A phenylalanine on a loop of the TATA-box-binding protein from Thermoplasmata marks one side of the site studied here, beside a stretch of strands rich in valine and other nonpolar residues. The binder is a nanobody of 125 residues, numbered sequentially rather than by an antibody convention. All structures and changes in binding are computed, not measured.

Target sequence: MVDVVVENIVVSAQVADEIDLDKLSKELPEAQYNPDLFPGLTIRSVSPRAAVILFSNGKAVCTGAKNIGDARDAVKKVCGMLGSKGFAVNKNPRVTVQNMVVSTNLKRDIDLGSIADSLKTKVEYEPERFPGLVYRTESDVVLLVFNSGRVVGTGGKSKKEMEMALKGLMEEISSIGVIEK

Starting binder sequence: DVQLVESGGGLVQPGGSLRLSCAASGRFLVTLLDGWFRQAPGKAREFVVAIILGDKVNDAVSLEGRFTISRDNAKNTVYLQINSLRPEDTAVYYCASYGYDILDLDDDPFTSLYWGQGTLVTVSS

The predicted pose of the binder on its target:
Amino acid sequence: MVDVVVENIVVSAQVADEIDLDKLSKELPEAQYNPDLFPGLTIRSVSPRAAVILFSNGKAVCTGAKNIGDARDAVKKVCGMLGSKGFAVNKNPRVTVQNMVVSTNLKRDIDLGSIADSLKTKVEYEPERFPGLVYRTESDVVLLVFNSGRVVGTGGKSKKEMEMALKGLMEEISSIGVIEK
Amino acid sequence: DVQLVESGGGLVQPGGSLRLSCAASGRFLVTLLDGWFRQAPGKAREFVVAIILGDKVNDAVSLEGRFTISRDNAKNTVYLQINSLRPEDTAVYYCASYGYDILDLDDDPFTSLYWGQGTLVTVSS
């Protein structure tokens, strides 16, 4: 049994059919916009912590929130601001989770070398390049396992998906026999 | 330290094709936006093409669709396919990614714009 913590959520939404980012940047001095460097306009908030990136095709990407509610609120706040400035906006856009990062601790030291020897091509372990063991699932989920028992995962679109991947990893590790405290 | 590393540049003939690649070293990045820029001698750096979470966003109108961006998630690598090369495509090509390291989420802000050092593409007549 492990407690899984959501560390970050990435969501996307179609907030408008299009957005004139040059016009918006002139009306929103706190926005970060340099189209010579990157084609998105970034609006950051502190409470909740979030960054919303707007693109000229009307797509928004939000990251920084640790739960779906805060991510939705950040997107909705930007939509409200766009509407108040006269932009044609979807006031209630569908918000889709695109990725998340989770962490947990297995609460034991892990012999990464033994895992790599047993699981072979299912994992990548090159400690000279990266101290963690990389466990790639058949989905987009990737789990990084460290000798301290810390696990950091990404690539899933729900906490349940990440938890299922962690359970699968733990079952494979337990069948190998690792160092325990 | 995150470094994006481009490769695949070199000398090509007009009408040829080239594939550039870009990968991060030493970190696990989640990228929200990946892109390619170029800088020709004596000119300002210009945007070439970008991809948002796997979907192509924009390319520069003057490129006429000759540049294709793609991403291989298994290799954590971004590619730029350049077709029908012309002498005016001669430039240093830079990859850029906006995103975060999944191990450094405690920073505020934890997102960053990462750049490569560039790779030279020369199209000789």

In the starting model, binder residues from the framework, CDR1 and CDR3 gather around that phenylalanine, target Phe38, while all three CDR loops reach the strands. Each round makes substitutions in the current lead, initially this starting design, and is compared with it.

Carrying tyrosine 100 to histidine and aspartate 107 to tyrosine, both in CDR3, the binder is predicted to bind far worse than the current lead. His100 keeps the hydrogen bond to target Asn8 but loses the packing on target Val10 and Val101, plausibly because its ring is smaller and more polar. Tyr107 gains a backbone hydrogen bond to target Arg49, but the pose shifts. Neither substitution is kept.

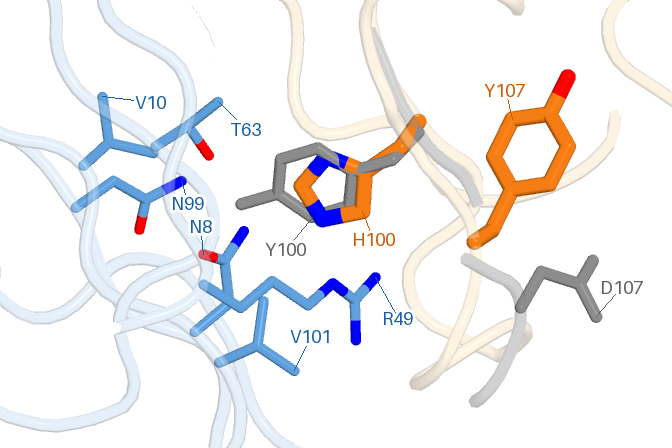
Tyrosine 100 to histidine and aspartate 107 to tyrosine near target Asn8, Val10, Arg49 and Val101, with old side chains gray, new ones orange and target residues blue. These views use one predicted model apiece and draw its polar contacts as dashes; only those that persist from model to model count as bonds in the text.

The binder bearing isoleucine 52 to phenylalanine in CDR2 and leucine 105 to isoleucine in CDR3 is expected to stick far worse, and is dropped. Originally, Ile52 lies against target Phe55 and Lys59, and Leu105 against target Glu7 and Val101. The variant cannot be placed reliably on the target, so its contacts offer no explanation.

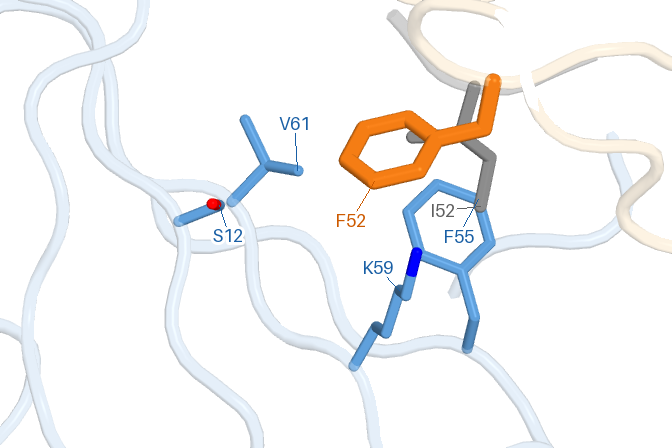
Isoleucine 52 to phenylalanine, with target Phe55, Lys59 and Val61.

With aspartate 55 to valine in CDR2 and leucine 113 to aspartate in CDR3, the predicted hold is neither tighter nor looser. Position 55 gives up a salt bridge to target Lys59, and position 113 its packing on target Leu37 and Phe38. Neither interaction appears essential, and the current lead stays.

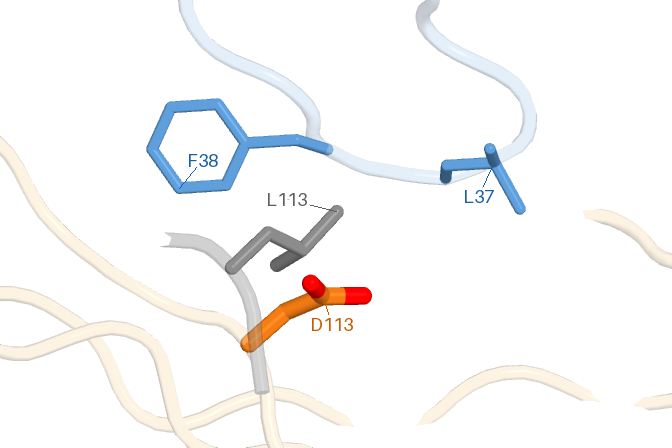
Leucine 113 to aspartate, with target Leu37 and Phe38.

Carrying tyrosine 98 to tryptophan and proline 109 to valine in CDR3, the binder is modelled as binding like the current lead, which stands. Trp98 still touches target Phe38 but lacks the tyrosine's contact with target Ile53 and hydrogen bond to target Arg44. Val109 also leaves that arginine. A new salt bridge from binder Asp107 to target Arg49 may compensate.

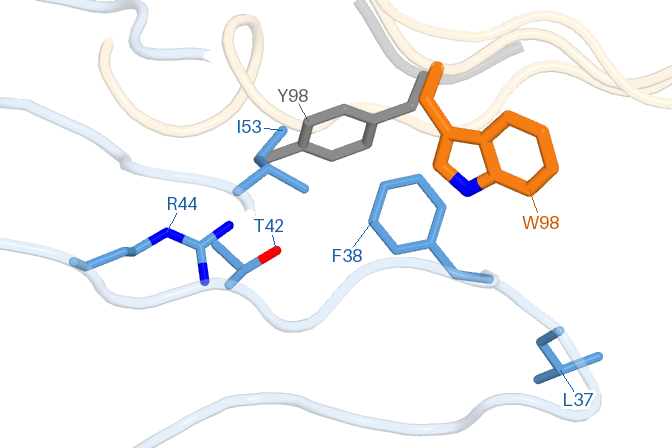
Tyrosine 98 to tryptophan, with target Phe38, Arg44 and Ile53.

The binder bearing leucine 33 to alanine in CDR1 and asparagine 58 to lysine in CDR2 is predicted to stick as well as the current lead, without replacing it. Ala33 loses target Pro39 but still reaches target Phe38 and Phe55, so a methyl group may suffice here. Position 58 makes no lasting contact in either form.

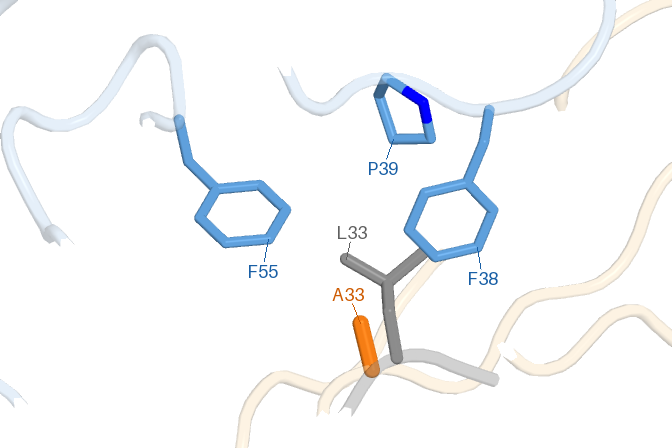
Leucine 33 to alanine, with target Phe38, Pro39 and Phe55.

With phenylalanine 28 to glycine and leucine 32 to glutamine in CDR1, the computed hold is far looser, and both are discarded. Phe28 covers target Phe130, Val134 and Leu144, whereas glycine only grazes Phe130. Gln32 retains target Val10 but loses Val61 and Thr63, and the binder moves. Removing a ring and placing an amide against nonpolar strands could each be costly.

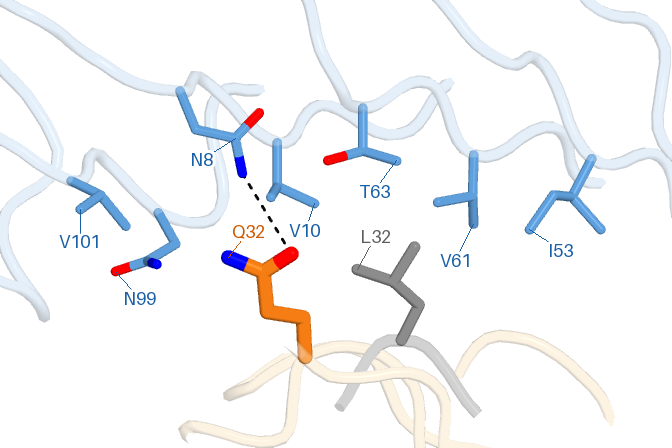
Leucine 32 to glutamine, with target Val10, Val61 and Thr63.

Carrying tyrosine 98 to leucine and leucine 105 to methionine, the binder is expected to bind like the current lead, which is retained. Leu98 preserves the packing on target Phe38 and Ile53 without the hydrogen bond to Arg44, again suggesting that this bond is dispensable. Flexible Met105 meets target Glu7 and Val101 as leucine does.

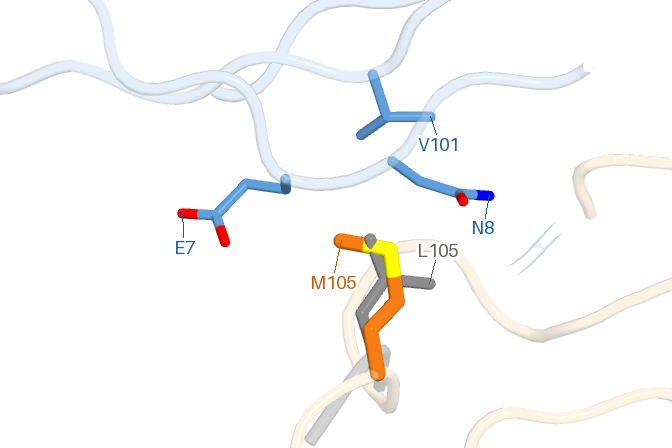
Leucine 105 to methionine, with target Glu7, Asn8 and Val101.

The binder bearing valine 57 to serine in CDR2 and leucine 113 to valine is predicted to stick better, and becomes the current lead. Position 57 has no stable contact before or after, and the shorter Val113 withdraws from target Leu37 and Phe38. Elsewhere, binder Asp108 forms a salt bridge with target Arg44 and binder Phe110 meets target Ile53, as binder Tyr98 loses both partners. The benefit may therefore arise indirectly, from a rearranged CDR3.

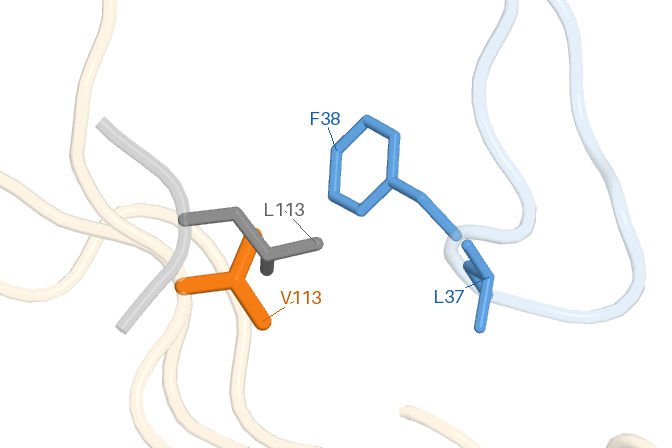
Leucine 113 to valine, with target Leu37 and Phe38.

With isoleucine 52 to valine and leucine 105 to isoleucine, the modelled hold is looser, and the pair is rejected. Val52, a carbon shorter, keeps target Phe55 but loses Lys59, while Ile105 keeps target Val101 but loses Glu7. Both rounds containing Ile105 also alter position 52, so the cost cannot be assigned to either position.

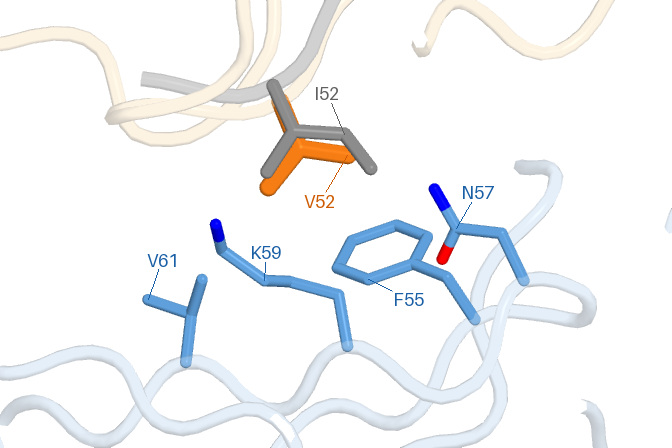
Isoleucine 52 to valine, with target Phe55 and Lys59.

Carrying leucine 33 to tyrosine and tyrosine 100 to leucine, the binder is predicted to bind worse, so the current lead stays. Tyr33, like alanine earlier, touches target Phe38 and Phe55 but not Pro39. Leu100 still rests on target Asn8 but cannot hydrogen-bond through its side chain, and it loses target Val10 and Val101. Histidine loses the same valines, which suggests that tyrosine's reach matters.

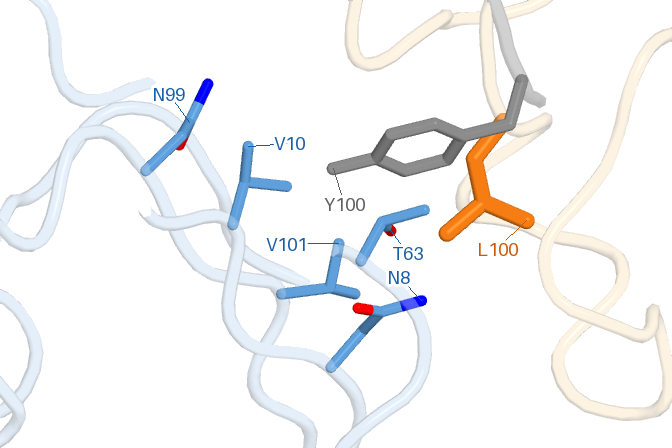
Tyrosine 100 to leucine, with target Asn8, Val10 and Val101.

The binder bearing leucine 53 to glycine in CDR2 and isoleucine 102 to leucine in CDR3 is expected to stick worse, and is set aside. Gly53 only brushes target Val61 and Gln98, where leucine packs. Leu102 retains target Val101 and Thr154 but loses Leu144 and Val152. Nearby, binder Tyr100 loses its hydrogen bond to target Asn8 and its contact with Val10.

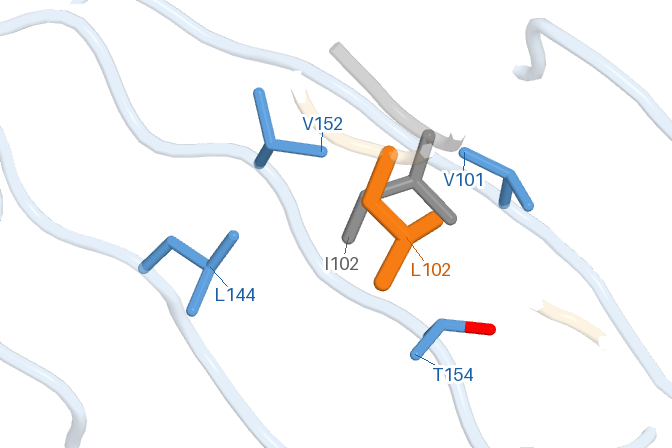
Isoleucine 102 to leucine, with target Val101, Leu144, Val152 and Thr154.

With leucine 53 to proline and isoleucine 102 to leucine, the computed hold is looser, and neither is adopted. Pro53 maintains contact with target Val61 and Gln98, and Leu102 this time loses only target Thr154. However, binder Tyr100 again leaves target Val10, and binder Leu103 leaves target Leu144 and Val152. Moving the side-chain branch at 102 may unsettle its neighbours.

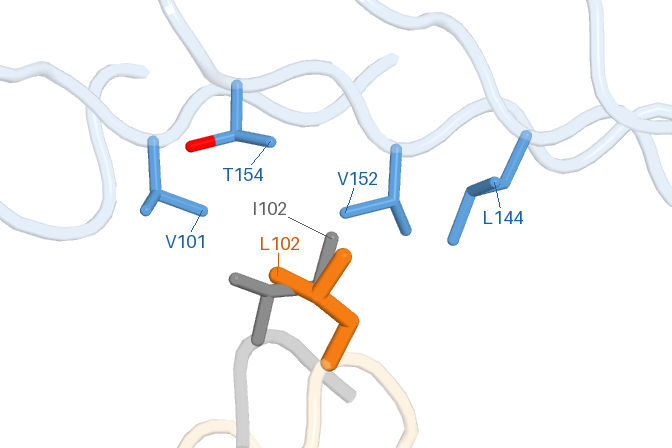
Isoleucine 102 to leucine, beside target Val101, Leu144, Val152 and Thr154.

Carrying leucine 53 to glycine and tyrosine 98 to phenylalanine, the binder is predicted to bind like the current lead, which remains. Phe98 sits on target Phe38 as tyrosine does. Gly53 again makes scant contact with target Val61 and Gln98, while binder Asp59 gains a hydrogen bond to target Asn57. Tolerance of glycine here points to Leu102 as the likelier liability in the preceding two rounds.

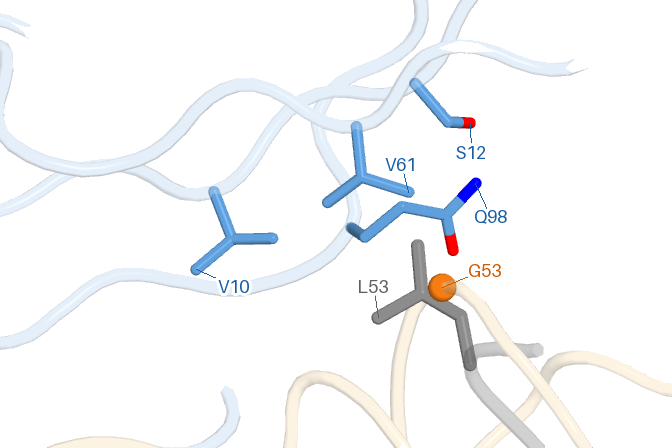
Leucine 53 to glycine, with target Val10, Val61 and Gln98.

The binder bearing tyrosine 98 to glutamine and phenylalanine 110 to proline, both in CDR3, is modelled as sticking better, and becomes the current lead. Gln98 keeps target Phe38 and adds target Ile53, while position 110 trades that isoleucine for target Gly64. Binder Leu32 also reaches target Ile53, although the salt bridge to target Arg44 disappears. Removing two bulky rings may allow a closer fit, and proline may stiffen the loop, but their contributions are not separable.

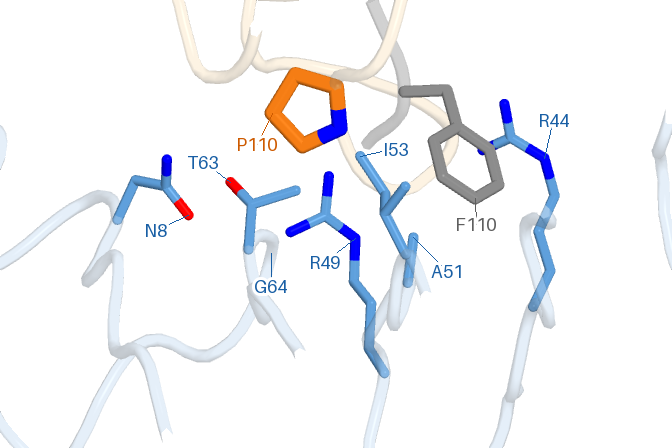
Phenylalanine 110 to proline, with target Arg44, Ile53 and Gly64.

With leucine 53 to proline and glutamine 98 to phenylalanine, the predicted hold is looser, and the current lead is unchanged. Pro53 loses target Val61 and only skims target Ser12 and Gln98. Phe98 keeps target Phe38, but both it and binder Leu32 lose target Ile53 as the pose shifts. Phenylalanine is tolerated at 98 in an earlier round, so the proline or the changed surroundings may be responsible.

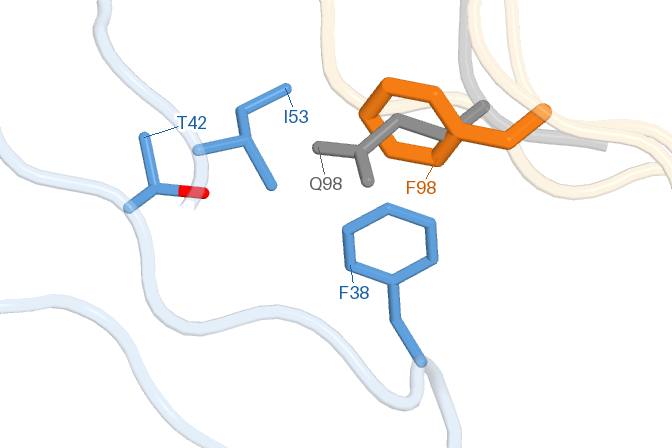
Glutamine 98 to phenylalanine, with target Phe38, Thr42 and Ile53.

Carrying phenylalanine 28 to isoleucine and leucine 53 to isoleucine, the binder is expected to bind better, and both are kept. Ile28 retains target Leu144 while releasing Val142 and Thr154. Binder Ile53 adds target Val10 to the contacts with target Val61 and Gln98, perhaps because its branching suits this surface. Binder Asn76, in the framework, also gains a hydrogen bond to target Arg136.

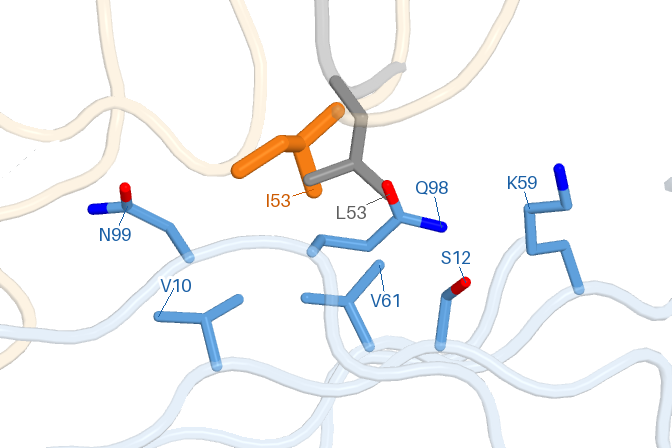
Leucine 53 to isoleucine, with target Val10, Val61 and Gln98.

This design is the best overall, with a confidently modelled interface and far better predicted binding than the start. It carries Ile28, Ile53, Ser57, Gln98, Pro110 and Val113.

Final binder sequence: DVQLVESGGGLVQPGGSLRLSCAASGRILVTLLDGWFRQAPGKAREFVVAIIIGDKSNDAVSLEGRFTISRDNAKNTVYLQINSLRPEDTAVYYCASQGYDILDLDDDPPTSVYWGQGTLVTVSS

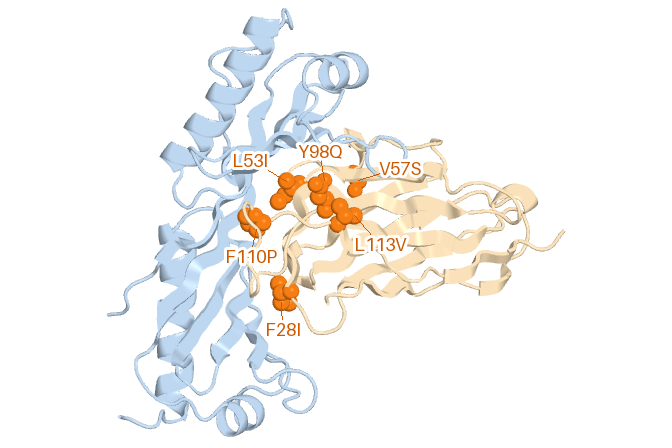
The final complex, with the target pale blue, the binder pale orange and side chains that differ from the start as orange spheres.

The predictions favor close nonpolar coverage of the target's strands, though paired substitutions make each preference an inference. Binder Leu32 and Ile53 cover target Val10 and Val61, and binder Ile52 meets target Phe55 and Lys59. Binder Tyr100 combines a hydrogen bond to target Asn8 with a ring spanning Val10 and Val101. Binder Ile102 and the unvaried Leu103 occupy the patch around target Leu144 and Val152, with Ile28 alongside. Around target Phe38, binder position 98 accepts varied side chains, with glutamine favored in combination with Pro110, and position 113 need not make contact. The salt bridges to target Lys59 and Arg44 appear optional. The predictions argue against histidine or leucine at binder position 100, leucine at 102, proline at 53, glycine at 28 together with glutamine at 32, and resizing Ile52 together with isoleucine at 105.